The starting design was a 91-residue helical minibinder, modelled with its third helix lying against a BrnT family toxin from Actinomycetes. Every structure and binding effect described here was computed, not measured.

Target: MGYEWAPSLLDKLAGIEAYEVRQVLEEKRPRLPRPAVGGDGVQVLTVWGRTRAGRRLIVVLRPTDNDLDWLIVGAREMTADQAAEYDRWEADRG

Starting design: HKPTKKQTKRLLKALQKALKEITKVVKEKQKNIGKLSKKQKKILEEMKVLVKKLRKLVKEFKNGFNKDPLNVSENLPFLIRVIIFKLVFSF

Predicted starting complex, target first:
Amino acid sequence: MGYEWAPSLLDKLAGIEAYEVRQVLEEKRPRLPRPAVGGDGVQVLTVWGRTRAGRRLIVVLRPTDNDLDWLIVGAREMTADQAAEYDRWEADRG
Amino acid sequence: HKPTKKQTKRLLKALQKALKEITKVVKEKQKNIGKLSKKQKKILEEMKVLVKKLRKLVKEFKNGFNKDPLNVSENLPFLIRVIIFKLVFSF
């Protein structure tokens, strides 16, 4: 299972580096996968997680057409409310 | 953009292969259950529930593809891929 970048996404990420997104998606820290529906009505998988430095991100994925890979279509920092929710979830895991 | 019949069949084959591989991993973890902590045993039980759900949904997808390959639900393969995502990162 691999990841592809949506065209030009890296130019649109406000202060988030590609390596940070990959740390959330590929390293062994807890991840909270949450399906959602985007503004266009298309199903997405949001992945809530921390970078190696502890930064709290939400990465947005769409399925690719012809394999089990995911297309990375967005990434952003958690809001304060989202971070509190995530921190509670992470603590309860453990 | 809707997937072609060929793309849908390729996806079905990939899902069936993933199911086989995940089943092997879960069986190996079950064989080594004595090495698992209480938390890891609980996670393993959750993985087994997900594998049963995954197998059922892959069978439903296959049956739907066989009945009408050009009119297969897009929701079902998405749900299957979410379950695979959860299983791949459970350990």

From helix 3, the binder's Phe78, Val82 and Phe85 covered a largely nonpolar strand surface that included the target's Pro33, Pro35, Leu45, Val47 and Trp70. Binder Arg81 reached the target loop from Thr64 to Asp69, while helices 1 and 2 added peripheral contacts. Each variant was compared with the working design, the best so far.

## Step 1: R81K

Binder Arg81 lay against the target's Pro63, Leu68 and Trp70 and hydrogen-bonded to the backbone of Thr64, Asp67, Leu68 and Asp69. The predicted consequence of R81K for complex formation was a loss, so arginine stayed. Lysine kept Pro63, Trp70 and the bonds to Thr64 and Asp67. Its amine probably substituted poorly for the broad guanidinium group, despite the shared charge.

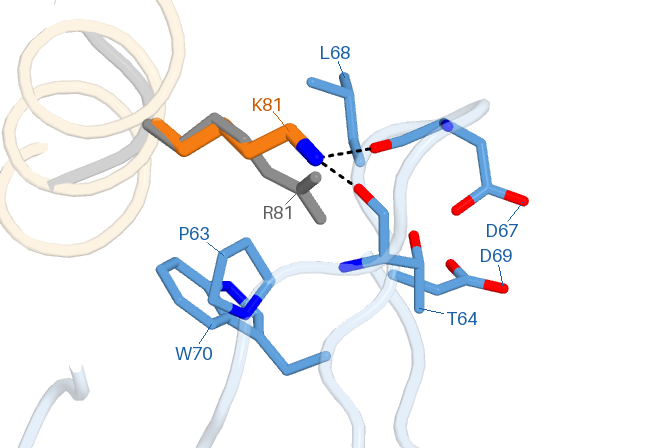
R81K, with the old side chain in gray, the new one in orange and target residues, including Thr64, Asp67 and Trp70, in blue. The close-ups each come from a single predicted structure, whose polar contacts are dashed; the text counts only contacts that most of the models share.

## Step 2: F89R

Near the end of helix 3, Phe89 touched the target's Met1 and Arg31. According to the structural model, F89R sharply decreased binding, and it was dropped. No reliable pose emerged; replacing a nonpolar ring with a positive charge beside Arg31 may have cost packing and added repulsion.

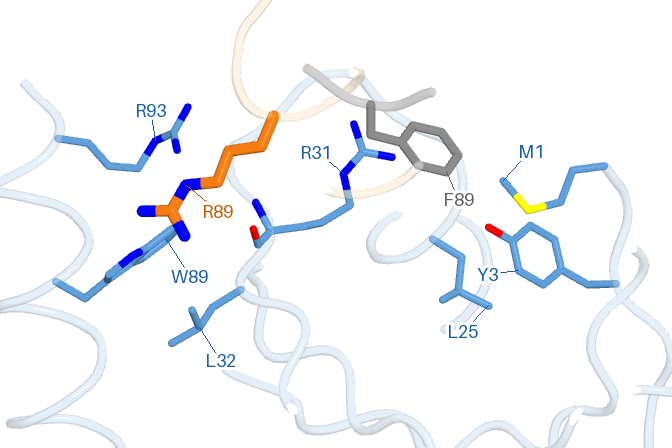
F89R laid onto the earlier pose, near target Met1, Arg31 and Arg93.

## Step 3: H1K

The binder's N-terminal His1 had no lasting contact with the target. Upon H1K, the complex was predicted to form about as readily, and histidine was retained. Lysine found no stable partner either, suggesting that this chain end contributed little.

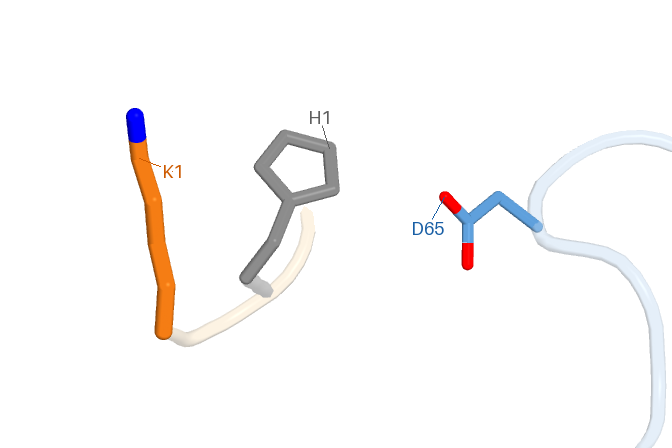
H1K beside target Asp65.

## Step 4: K39E

In helix 2, Lys39 hydrogen-bonded to the backbone of the target's last residue, Gly94. Following K39E, modelled binding was essentially unaltered, and lysine stayed. Glutamate only grazed Gly94. A bond to a chain terminus, where water competes easily, was probably worth little.

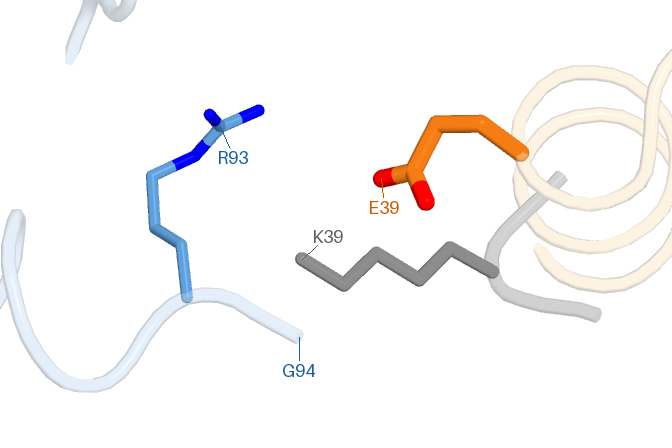
K39E with target Arg93 and Gly94.

## Step 5: R81E

This mutation reversed the charge of Arg81, the binder's link to the backbone of the target loop. Its computed consequence was a large loss of binding, and it was rejected. The variant could not be placed with confidence. Backbone carbonyls need hydrogen-bond donors, and glutamate's lack of them likely mattered.

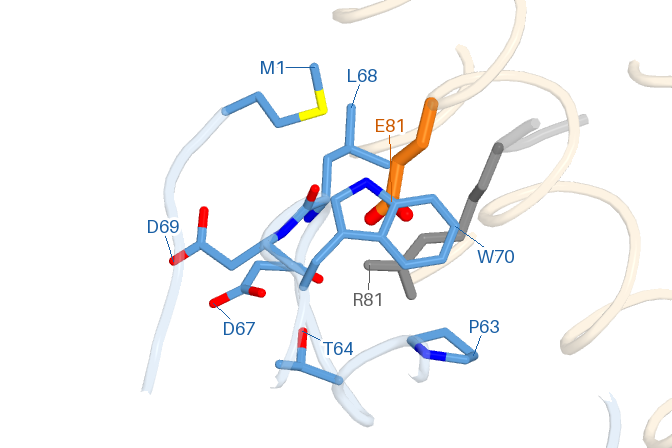
R81E superposed on the earlier pose, with target Thr64, Asp67 and Asp69.

## Step 6: F78V

Binder Phe78 nestled among the target's Pro35, Gln43, Val44, Leu45, Pro63 and Trp70. In the model, F78V greatly decreased binding, so phenylalanine remained. There was no dependable pose, but valine was presumably too short to span this patch.

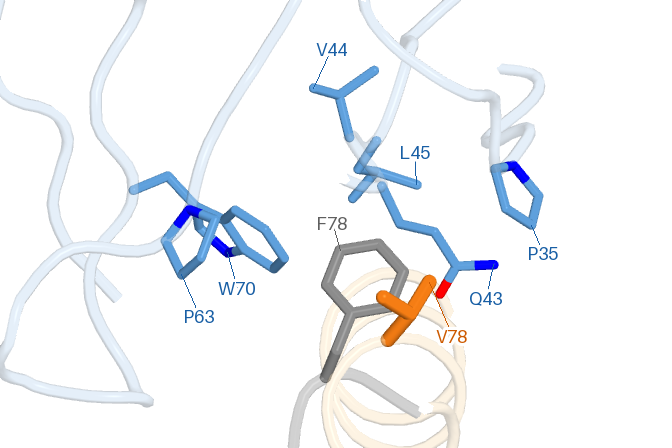
F78V among target Pro35, Leu45, Pro63 and Trp70.

## Step 7: F78H

Histidine offered the same target patch a smaller, polar ring in place of Phe78. Upon F78H, the complex was expected to form far less readily, and the mutation was discarded. Its placement was uncertain. Burying ring nitrogens among mostly nonpolar groups may have cost hydration without repayment.

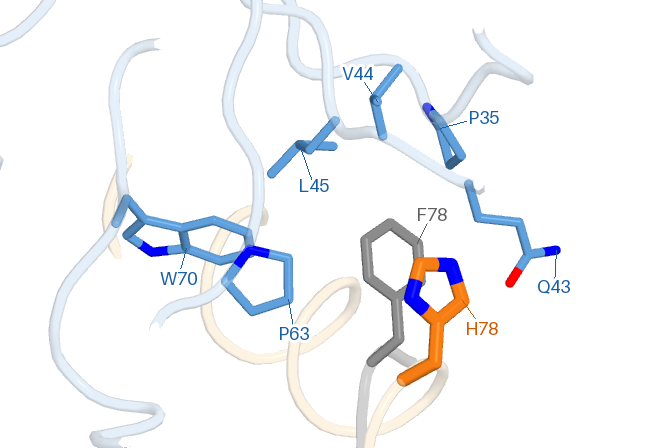
F78H with target Gln43, Val44, Leu45 and Trp70.

## Step 8: F78I

Isoleucine replaced the binder's Phe78 ring, beside target Leu45 and Trp70, with a branched aliphatic chain. Following F78I, predicted binding was severely reduced, and Phe78 stayed. Again no pose could be trusted. Hydrophobicity alone seemed insufficient without the ring's reach and flat face.

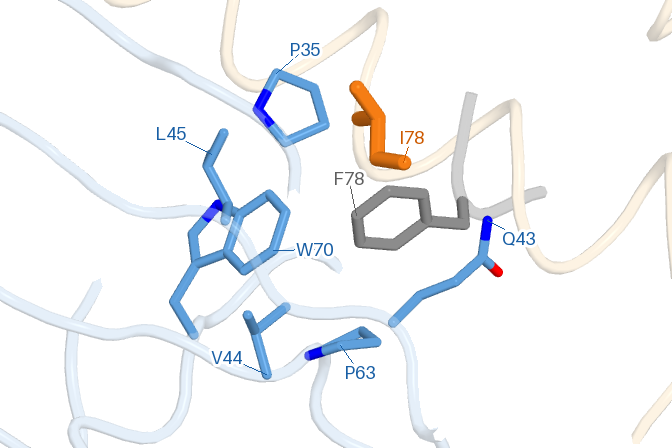
F78I laid onto the earlier pose, amid target Pro35, Leu45 and Trp70.

## Step 9: R81S

Serine put a short hydroxyl side chain where Arg81 had stretched past target Pro63 and Trp70 to the loop backbone. For complex formation, the prediction was a large loss, and R81S was set aside. No convincing arrangement was found. Serine can donate a hydrogen bond, but probably could not reach the loop.

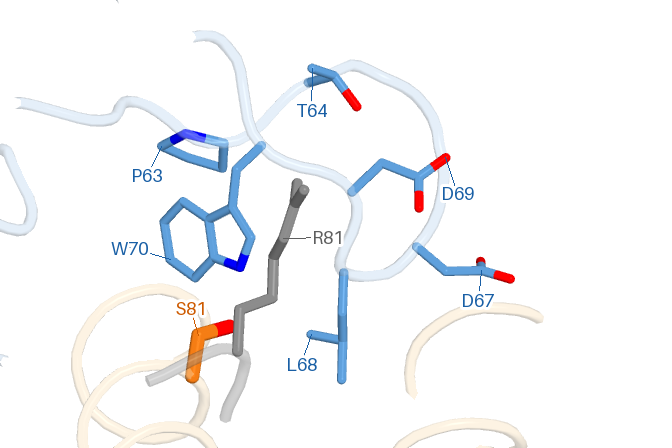
R81S facing target Pro63, Thr64, Asp67 and Trp70.

## Step 10: F78Y

Tyrosine added a hydroxyl to the binder ring seated against target Val44, Pro63 and their neighbours. According to the model, F78Y decreased binding, and it was not kept. The binder adopted a different pose, with Tyr78 hydrogen-bonding to the target's Tyr3 and resting on its Arg31 and Pro33. The original site apparently accommodated the hydroxyl poorly.

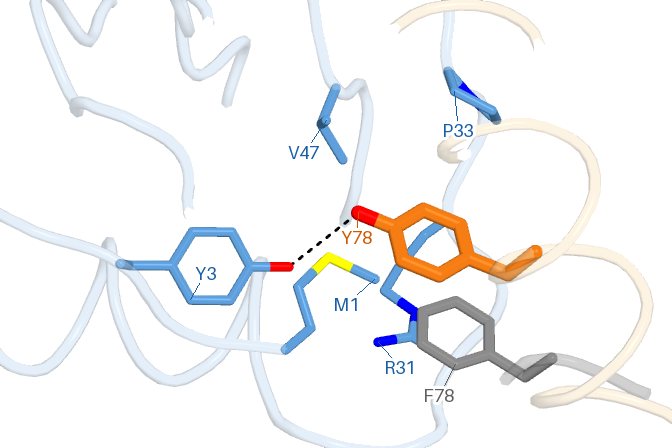
F78Y, with the old binder laid onto the new pose near target Tyr3, Arg31 and Pro33.

## Step 11: L15M

From helix 1, Leu15 leaned on the target's loop residue Leu68. Upon L15M, the complex was predicted to form more readily, and this variant became the working design. Methionine touched the same residue, so the contacts did not explain the gain, though its flexible chain may have fitted more easily.

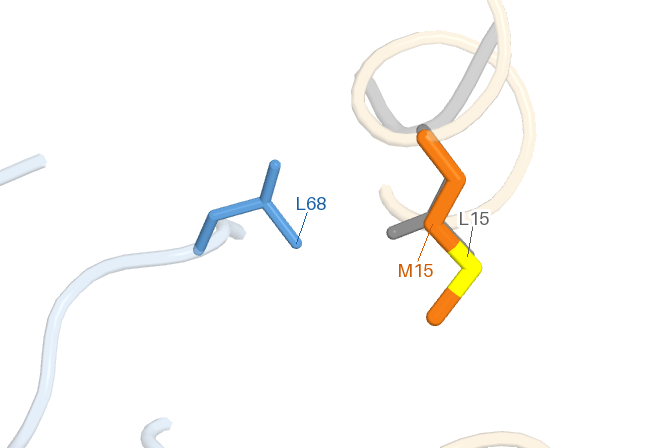
L15M next to target Leu68.

## Step 12: S90D

Ser90, at the tip of helix 3, had no consistent target partner. Following S90D, computed binding was about the same, and serine remained. Aspartate did form a salt bridge with target Arg31. At an interface rim, such pairs often barely repay the water they displace, which may have applied here.

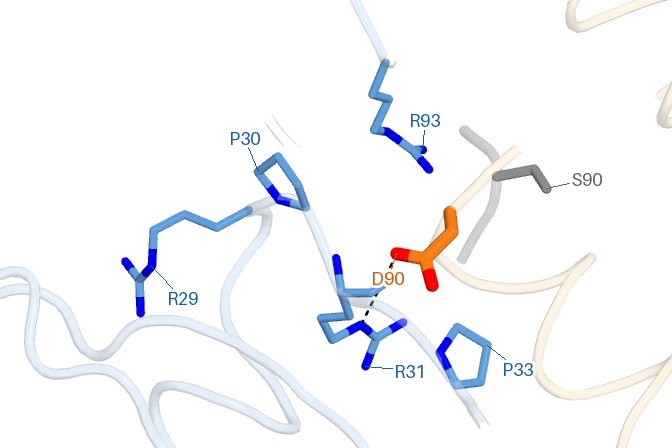
S90D near target Arg29, Arg31 and Arg93.

## Step 13: F85V

In the working design, Phe85 contacted the target's Met1, Tyr3, Pro33, Leu45, Val47 and Trp70. The predicted consequence of F85V was a large gain in binding, and it was carried forward with L15M.

Valine retained Met1, Pro33, Leu45 and Trp70. Meanwhile, binder Phe89 gained target Pro33 and Val47, and binder Phe78 lost target Leu45. The ring at position 85 may have been crowding the interface, with a compact nonpolar replacement letting the end of the helix settle onto the strands.

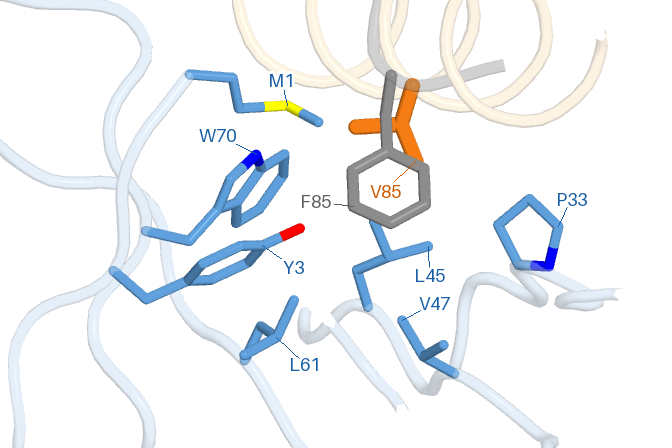
F85V among target Met1, Pro33, Leu45, Val47 and Trp70.

## Step 14: K86V

Binder Lys86 rested against target Pro33. In the structural model, K86V left binding essentially unaffected, so lysine was kept. Valine only brushed the proline, suggesting that this contact was dispensable.

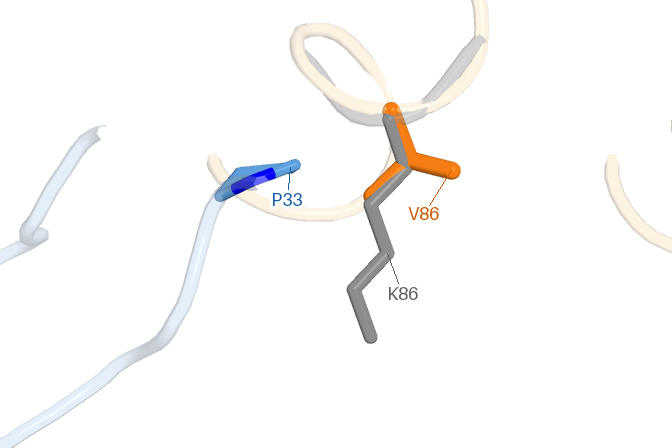
K86V beside target Pro33.

## Step 15: R81E

The charge reversal was repeated with Met15 and Val85 present. Binder Arg81 now touched target Pro63 and Trp70 and bonded to the backbone of Thr64 and Asp67. Upon R81E, the complex was predicted to form far less readily, and arginine stayed. No credible pose resulted, so the need for a donor facing this acidic loop seemed to persist.

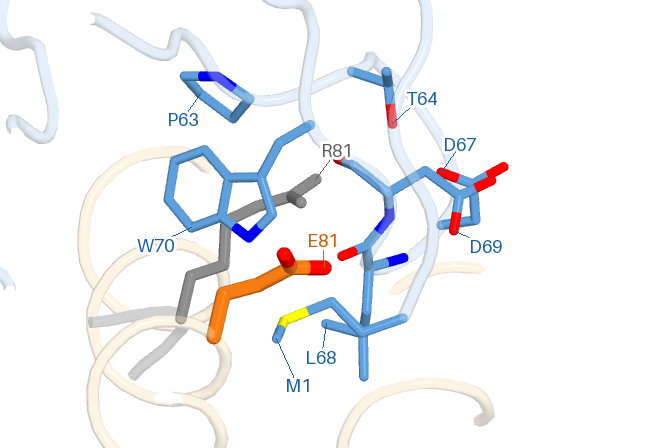
R81E overlaid on the earlier pose, with target Pro63, Thr64, Asp67 and Trp70.

## Step 16: V85Q

Binder Val85 sat against the target's Met1, Pro33, Leu45 and Trp70. Following V85Q, modelled binding was greatly reduced, and valine was retained. The variant had no well-defined placement. Glutamine's longer, polar side chain probably lacked hydrogen-bond partners on this nonpolar surface.

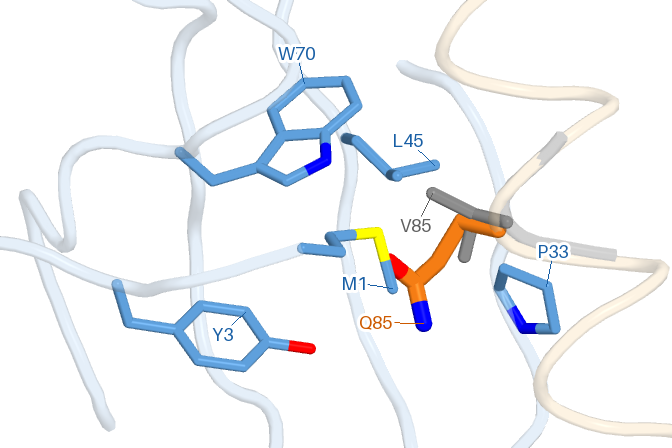
V85Q laid onto the earlier pose, near target Met1, Pro33, Leu45 and Trp70.

## Step 17: N75T

Asn75 in helix 3, initially hydrogen-bonded to target Gln43, now only skimmed it. N75T made no appreciable difference to predicted complex formation and was not adopted. Threonine held no persistent contact, consistent with a minor role for this position.

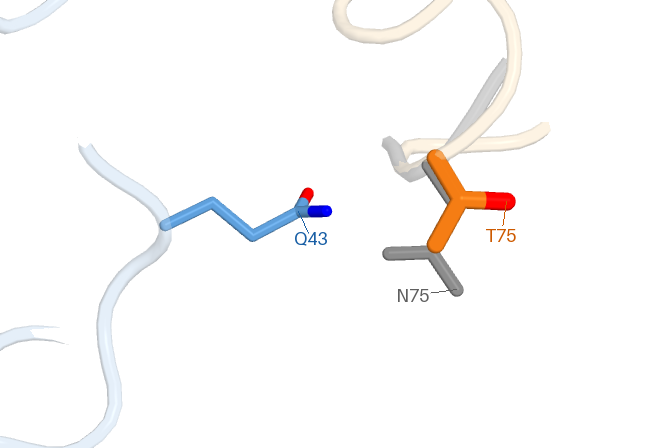
N75T beside target Gln43.

## The final design and the target's preferences

The highest-ranked variant combined L15M and F85V and was predicted to bind far better than the starting design.

Final design: HKPTKKQTKRLLKAMQKALKEITKVVKEKQKNIGKLSKKQKKILEEMKVLVKKLRKLVKEFKNGFNKDPLNVSENLPFLIRVIIVKLVFSF

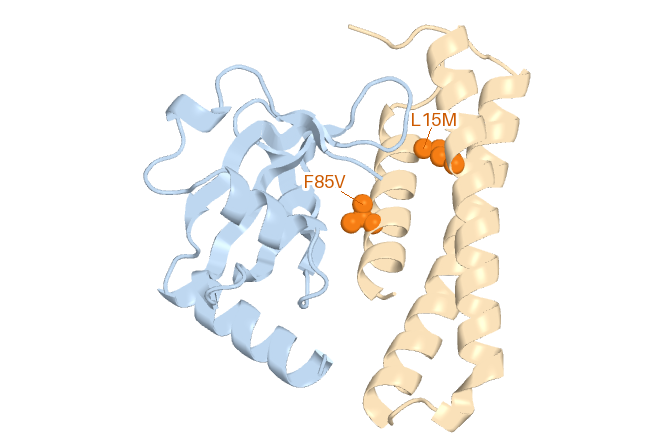
The final complex, with the target in pale blue, the binder in pale orange and the L15M and F85V side chains as orange spheres.

The predictions favored an interface carried by binder helix 3. Position 78 preferred phenylalanine against target Val44, Pro63 and Trp70, over aliphatic chains or more polar rings. Position 81 preferred arginine, a long, positive donor to the target's loop backbone; lysine fell short, and serine and glutamate fell much further. Position 85 did best with compact, nonpolar valine, while position 89 favored phenylalanine over arginine. On helix 1, methionine outranked leucine at position 15, although its contact with target Leu68 did not persist in the final model.

The mutations tried at binder positions 1, 39, 75, 86 and 90 mattered little, even when one added a salt bridge. What the predictions disfavored was altering the ring at 78, shortening the side chain or reversing the charge at 81, placing a bulky ring or polar amide at 85, and putting a positive charge at 89 beside the target's Arg31.